Substitutions in a minibinder against MOCS2A

The binder covered a patch of strands, loops and a short stretch of helix on MOCS2A from Caerostris, where aromatic and aliphatic side chains lay among charged ones. It was a 70-residue minibinder that met this surface with two helices. All structures and changes in binding described here came from computation, not measurement.

Target sequence: MQDDKVCVKLLFFAKARELMEKHEMETLFPPGPYNLRSLLLQIFKVCENLQPIAENIILAINEDYIDKMKKIILKDGDEIAVIPPLSGG

Starting binder sequence: HPTREEIVEEFVRRAERYMRVYGKLVIQMGASLEKARELYEMLLEDLQSAFEDFIRNLEDHARGRSGSSQ

Structure prediction before any mutation:
């Protein structure tokens, strides 16, 4: 049994879905705490195929978008939407 | 082996999730018309992919269903 890990569902949108070749996956993450950057790093550890779009990925947890200042504690059943960066820099 | 009903429910659930996430993103970003159009195009691509999976799962079900009658 992995101590302190929670089961989360990663949901892949648009280019992220194409790179991962799946709509979603379940995985075990430590519950945190995270900020946006550390959660992104955790995602990239299990989703190496996302490297081409690594910059400026948009994340939402249970349909609430994560701003840069938010502290995050993950719970079993949390759904993390992985949305590729929008055009326009 | 999912039933036909479960295959439909999975498709509907996936499509609803895509629509909800993109819709909320448009609102929360205060999206310009250009960014809203970009998000709409991304939504269409995701819905197409979900529909293709749905058809594939129906085809797989049709083959497995014939085997269960033996």

The binder's first helix lay across target Phe13 and Tyr65, while its second ran past target Arg17 and Leu86. Each candidate was made from, and compared with, the best design so far, called the baseline. Substitutions always refer to the binder.

1. Changing lysine 24 to valine, glutamine 28 to arginine and glutamate 38 to leucine was predicted to destabilize the complex. In the first helix, Val24 rested on target Tyr65 but lost the lysine's salt bridge to target Glu63, while Arg28 gained one to target Asp67. In the second, Leu38 only grazed target Leu86 and gave up the glutamate's hydrogen bonds to target Ser87. The new ion pair apparently did not repay these losses.

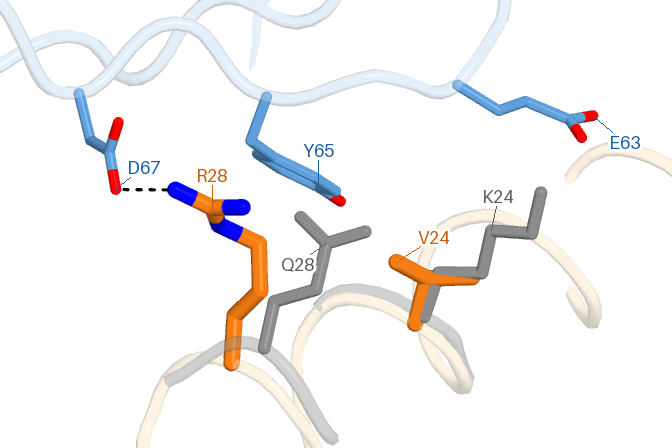
Lysine 24 to valine and glutamine 28 to arginine near target Glu63, Tyr65 and Asp67, with old side chains gray, new ones orange and target residues blue. In every panel, a dashed line is a polar contact in that particular model; only those that persist from model to model count as bonds in the text.

2. With serine 49 changed to leucine, the modelled interface deteriorated. This second-helix serine had hydrogen-bonded to target Arg17 and His23, whereas leucine only packed against Arg17. Binder Arg14 and Tyr18 also lost polar contacts, suggesting that the larger side chain disturbed its surroundings.

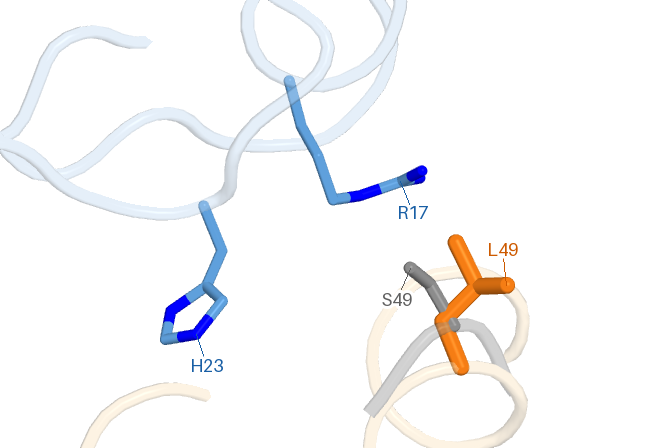
Serine 49 to leucine, with target Arg17 and His23.

3. Valine 21 to lysine, tyrosine 22 to isoleucine and serine 49 to tyrosine together were predicted to destabilize the complex severely. No reliable binding arrangement emerged, so the new contacts could not be read. Binder Val21 and Tyr22 had both rested on target Phe13. A charge against that ring, or bulk at position 49, could plausibly have been responsible.

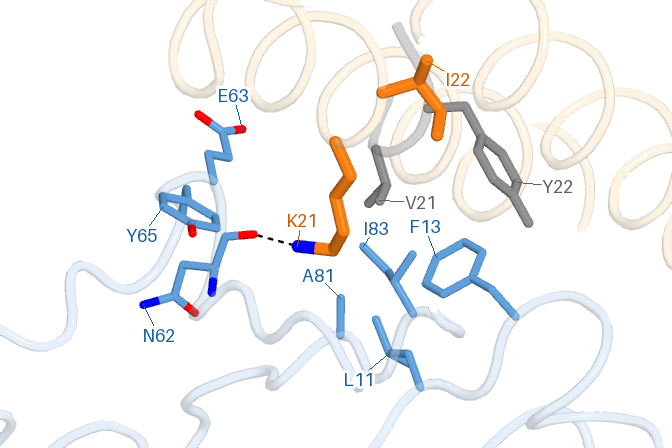
Valine 21 to lysine and tyrosine 22 to isoleucine, with target residues including Phe13, Tyr65 and Ile83.

4. The substitution of arginine 14 to proline made the modelled interface deteriorate sharply. Arginine had packed on target His23 and paired with target Glu24, but proline made no lasting contact. Binder Tyr18 also lost its hydrogen bond to the backbone of target Phe12. Proline lacks the amide hydrogen that a helix needs, so distortion of the first helix probably contributed.

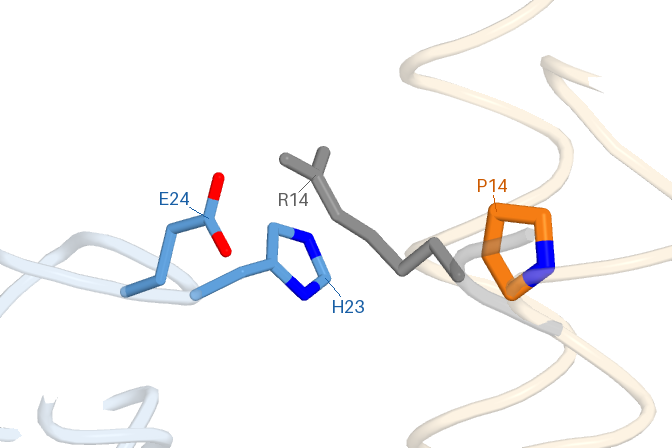
Arginine 14 to proline, with target His23 and Glu24.

5. Changing aspartate 46 to tryptophan was predicted to destabilize the complex greatly. From the second helix, aspartate had packed on target Phe13, hydrogen-bonded to the backbone of target Ala14 and formed a salt bridge with target Arg17. With tryptophan, the binder could not be placed with confidence. A large neutral ring presumably suited neither the space nor these polar partners.

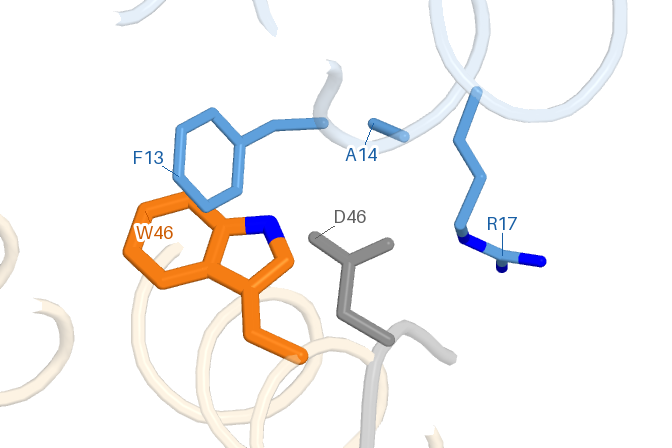
Aspartate 46 to tryptophan, with target Phe13, Ala14 and Arg17.

6. When arginine 14 and lysine 24 were both changed to glutamate, and leucine 39 to methionine, the modelled interface deteriorated. Binder Glu14 hydrogen-bonded to target His23 but could not pair with target Glu24. Binder Glu24 now set a like charge beside target Glu63. Met39 still touched target Leu86, although binder Met29 and Met42 no longer did. Charge reversal was a likely cost, but it could not be separated from the altered packing.

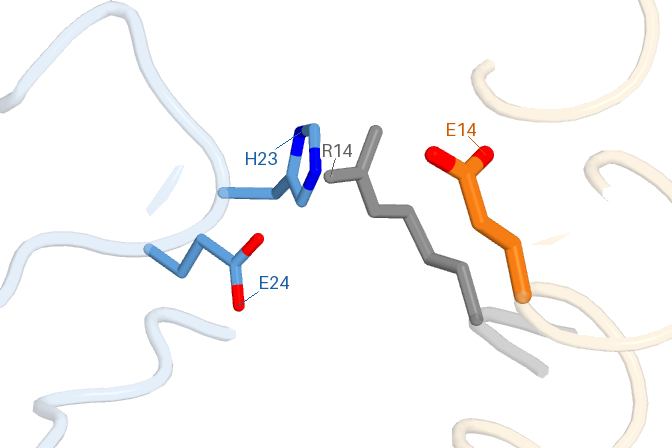
Arginine 14 to glutamate, with target His23 and Glu24.

7. Glutamine 28 to alanine left the modelled interface about as good as before. Alanine still packed on target Tyr65, and the loss of contact between binder Leu25 and target Ile58 had little apparent effect. The glutamine's amide seemed dispensable, and the baseline was kept.

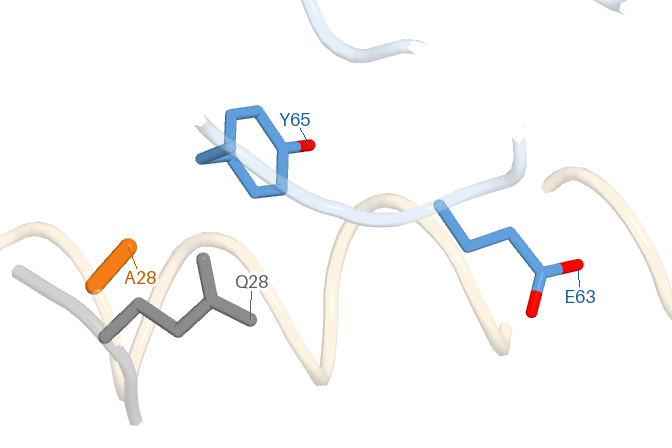
Glutamine 28 to alanine, with target Glu63 and Tyr65.

8. Predicted stability was essentially unchanged by serine 68 to glycine. Neither residue made steady contact with the target from the binder's C-terminal tail, which probably explained the indifference. The serine stayed.

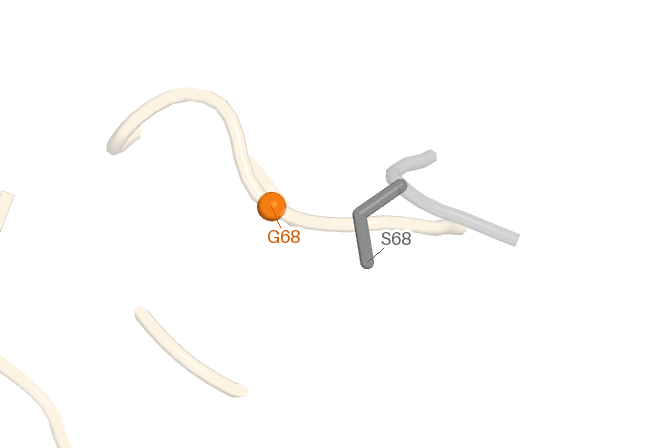
Serine 68 to glycine, with the old binder laid onto the new pose and no target residue near enough to draw.

9. Changing glutamate 45 to serine was predicted to stabilize the complex. In the second helix, the glutamate had placed its negative charge close to target Glu18. Serine removed that pairing, kept the backbone hydrogen bond to target Arg17 and added a side-chain hydrogen bond to the same residue. Both effects probably helped, and this candidate became the baseline.

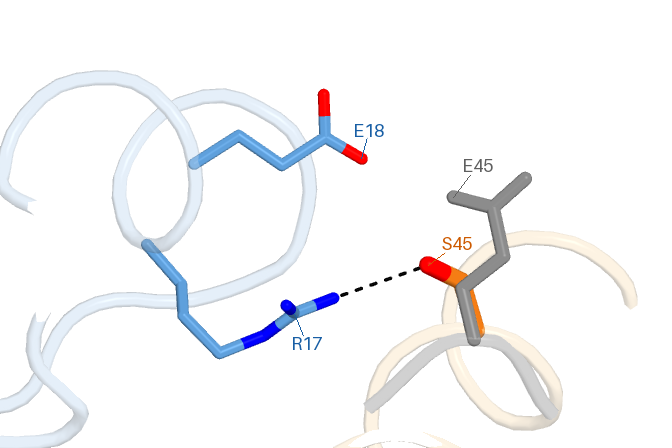
Glutamate 45 to serine, with target Arg17 and Glu18.

10. The modelled interface deteriorated markedly with tyrosine 18 to phenylalanine, tyrosine 22 to isoleucine and serine 49 to aspartate. Binder Phe18 stayed on target Phe13 but, lacking a hydroxyl, lost the hydrogen bonds to target His23 and the Phe12 backbone. Ile22 no longer reached target Phe13. Although Asp49 gained a salt bridge to target Arg17, binder Arg14 and Lys24 lost theirs. The damage was too dispersed to assign to one substitution.

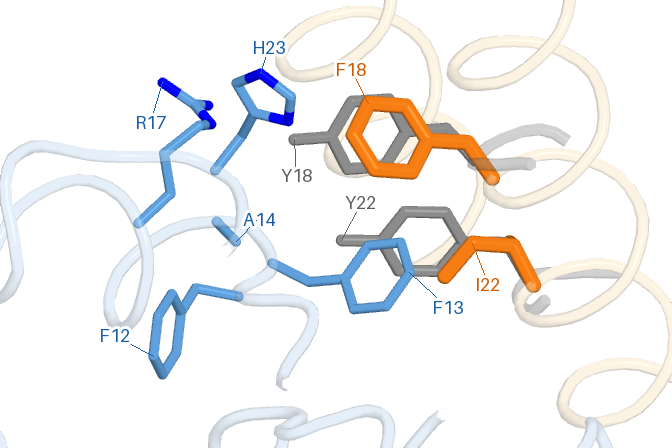
Tyrosine 18 to phenylalanine and tyrosine 22 to isoleucine, with target residues including Phe12, Phe13 and His23.

11. Serine 49 to alanine was predicted neither to stabilize nor to destabilize the complex appreciably. Alanine packed on target Arg17 without the serine's hydrogen bond. Set beside the leucine result, this suggested that small size mattered more here than the hydroxyl. The baseline retained serine.

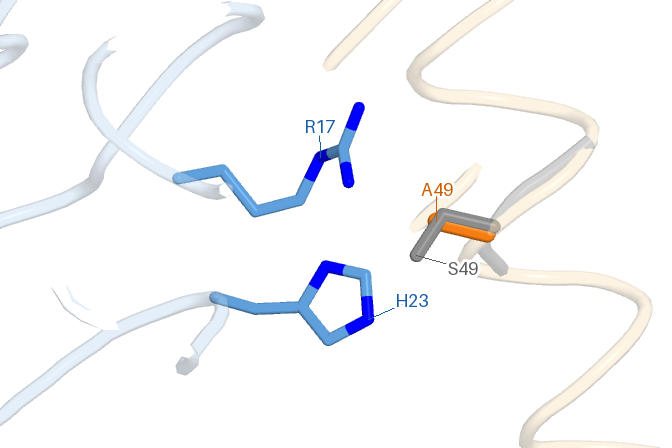
Serine 49 to alanine, with target Arg17 and His23.

12. Arginine 14 to leucine, leucine 25 to tryptophan and leucine 39 to methionine were together predicted to destabilize the complex. Leu14 packed on target His23 without a salt bridge. Trp25 spread from the first helix across target Ile58, Tyr65, Ile83 and Leu86. Met39 stayed on target Leu86, but binder Met42 lost contact with it, as in candidate 6. Broader hydrophobic contact at one position thus did not ensure a better predicted fit.

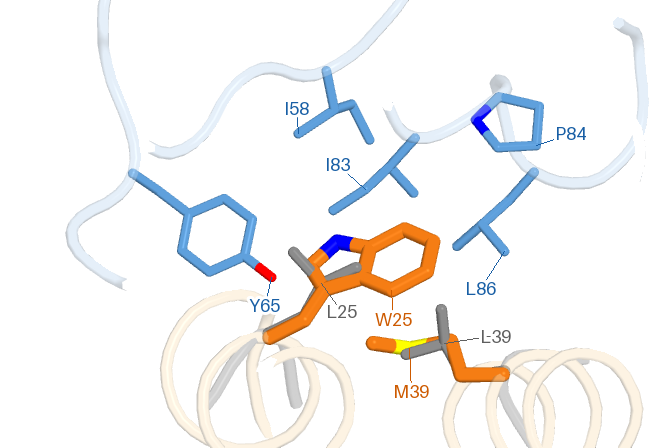
Leucine 25 to tryptophan and leucine 39 to methionine, with target residues including Ile58, Tyr65, Ile83 and Leu86.

13. After valine 21 was changed to alanine, lysine 24 to histidine and glutamate 38 to aspartate, the modelled interface deteriorated severely. Ala21 kept the valine's contacts with target Phe13 and Tyr65, though with less bulk. Binder His24 packed on target Tyr65 but did not pair with target Glu63. The shorter Asp38 scarcely reached target Ser87. As in candidate 1, polar links from positions 24 and 38 vanished together, leaving their separate worth uncertain.

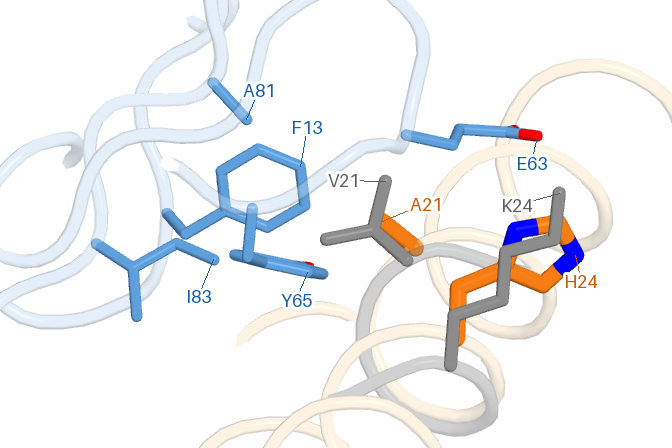
Valine 21 to alanine and lysine 24 to histidine, with target residues including Phe13, Glu63 and Tyr65.

14. Combining tyrosine 18 to lysine, methionine 42 to glutamine and aspartate 46 to glutamate was predicted to destabilize the complex strongly. Lys18 brought a positive charge near target Arg17. The polar Gln42, in the second helix, kept contact with target Ala14 but left Pro84 and Leu86. Glu46 preserved the aspartate's interactions, yet binder Ser45 lost its hydrogen bonds to target Arg17. Repulsion, poorer packing and crowding may all have contributed.

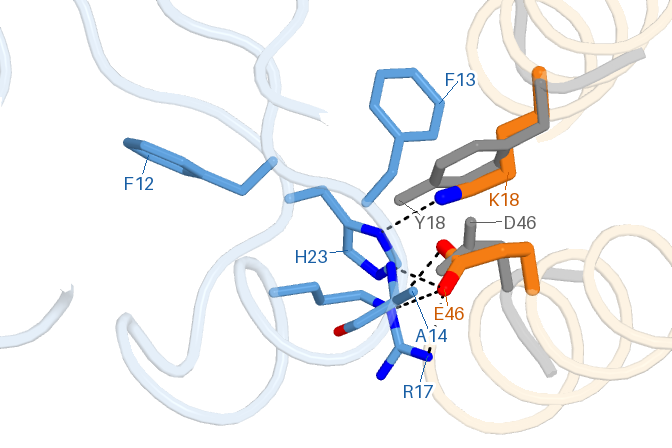
Aspartate 46 to glutamate and tyrosine 18 to lysine, with target residues including Phe13, Ala14 and Arg17.

15. Histidine 1 to proline made no appreciable difference to the modelled interface. Neither residue engaged the target, and at the binder's N-terminus proline had no helix to interrupt, unlike at position 14. The baseline stood.

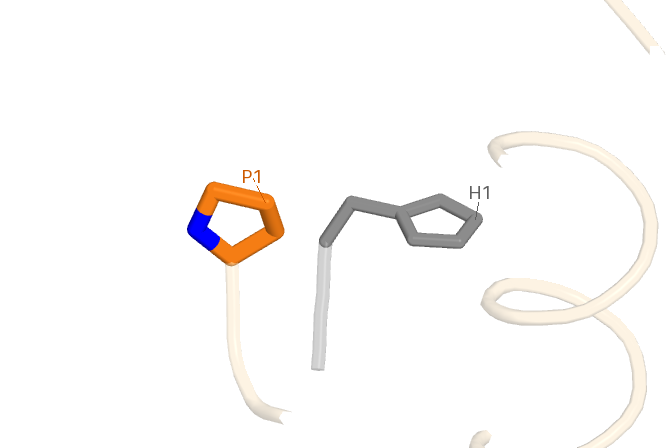
Histidine 1 to proline, with no target residue near enough to draw.

16. With tyrosine 18 changed to histidine, leucine 39 to isoleucine and glutamate 41 to arginine, the modelled interface improved. Binder His18 kept a ring against target Phe13 but lost the tyrosine's hydrogen bonds. Ile39 packed on target Leu86 as leucine had, and position 41 made no steady contact before or after. The salt bridge from binder Arg14 to target Glu24 also disappeared. The contacts did not explain the gain, and all three substitutions entered the baseline together.

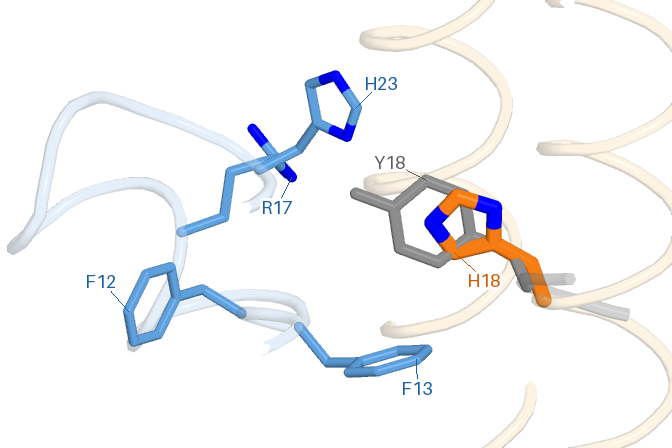
Tyrosine 18 to histidine, with target Phe12, Phe13, Arg17 and His23.

17. Valine 8 to arginine, glutamate 10 to glycine and tyrosine 22 to methionine caused the modelled interface to deteriorate greatly. Position 8 remained out of contact, Gly10 removed a like charge near target Glu24, and Met22 packed on target Phe13 and Ile83. Nothing in these contacts accounted for the loss. Glycine may have weakened the first helix, or the other substitutions may have disturbed the binder's own packing.

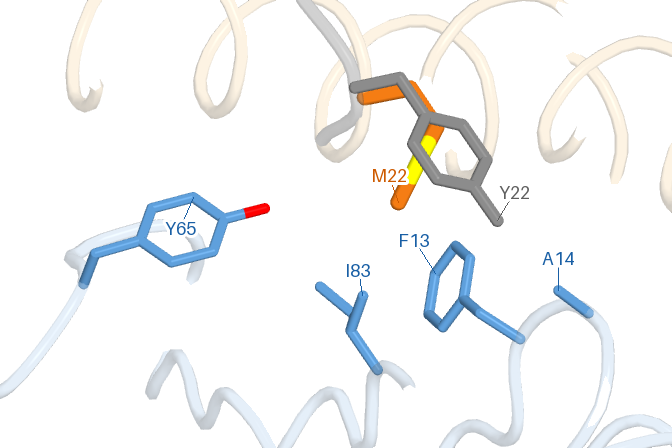
Tyrosine 22 to methionine, with target Phe13, Ala14, Tyr65 and Ile83.

Candidate 16 was the best design overall, and it was predicted to form a far more stable complex than the starting binder. It carried Ser45 from candidate 9 along with His18, Ile39 and Arg41.

Final binder sequence: HPTREEIVEEFVRRAERHMRVYGKLVIQMGASLEKAREIYRMLLSDLQSAFEDFIRNLEDHARGRSGSSQ

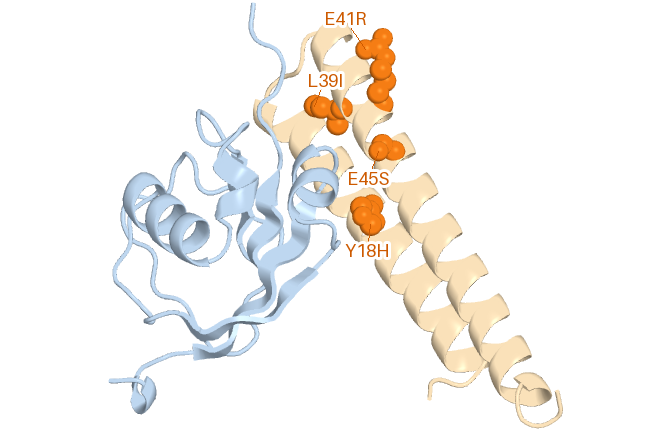
The whole final complex, with the target pale blue, the binder pale orange and side chains that differ from the start as orange spheres.

The predictions favored a binder that covered target Phe13 with a ring at position 18, valine at 21 and tyrosine at 22. Binder Leu25 covered target Ile58 and Tyr65, and the nonpolar Met29, Ile39 and Met42 gathered around target Leu86. At the edges, the preferred designs kept binder Lys24 opposite target Glu63 and binder Glu38 within reach of target Ser87. These preferences rested on the modelled contacts and on grouped substitutions, so they remained tentative.

The clearest evidence lay around target Arg17, where the predictions favored aspartate at binder position 46, serine at 45, and a small residue such as serine or alanine at 49. They disfavored bulk at 46 or 49, a negative charge facing target Glu18, and proline within the first helix.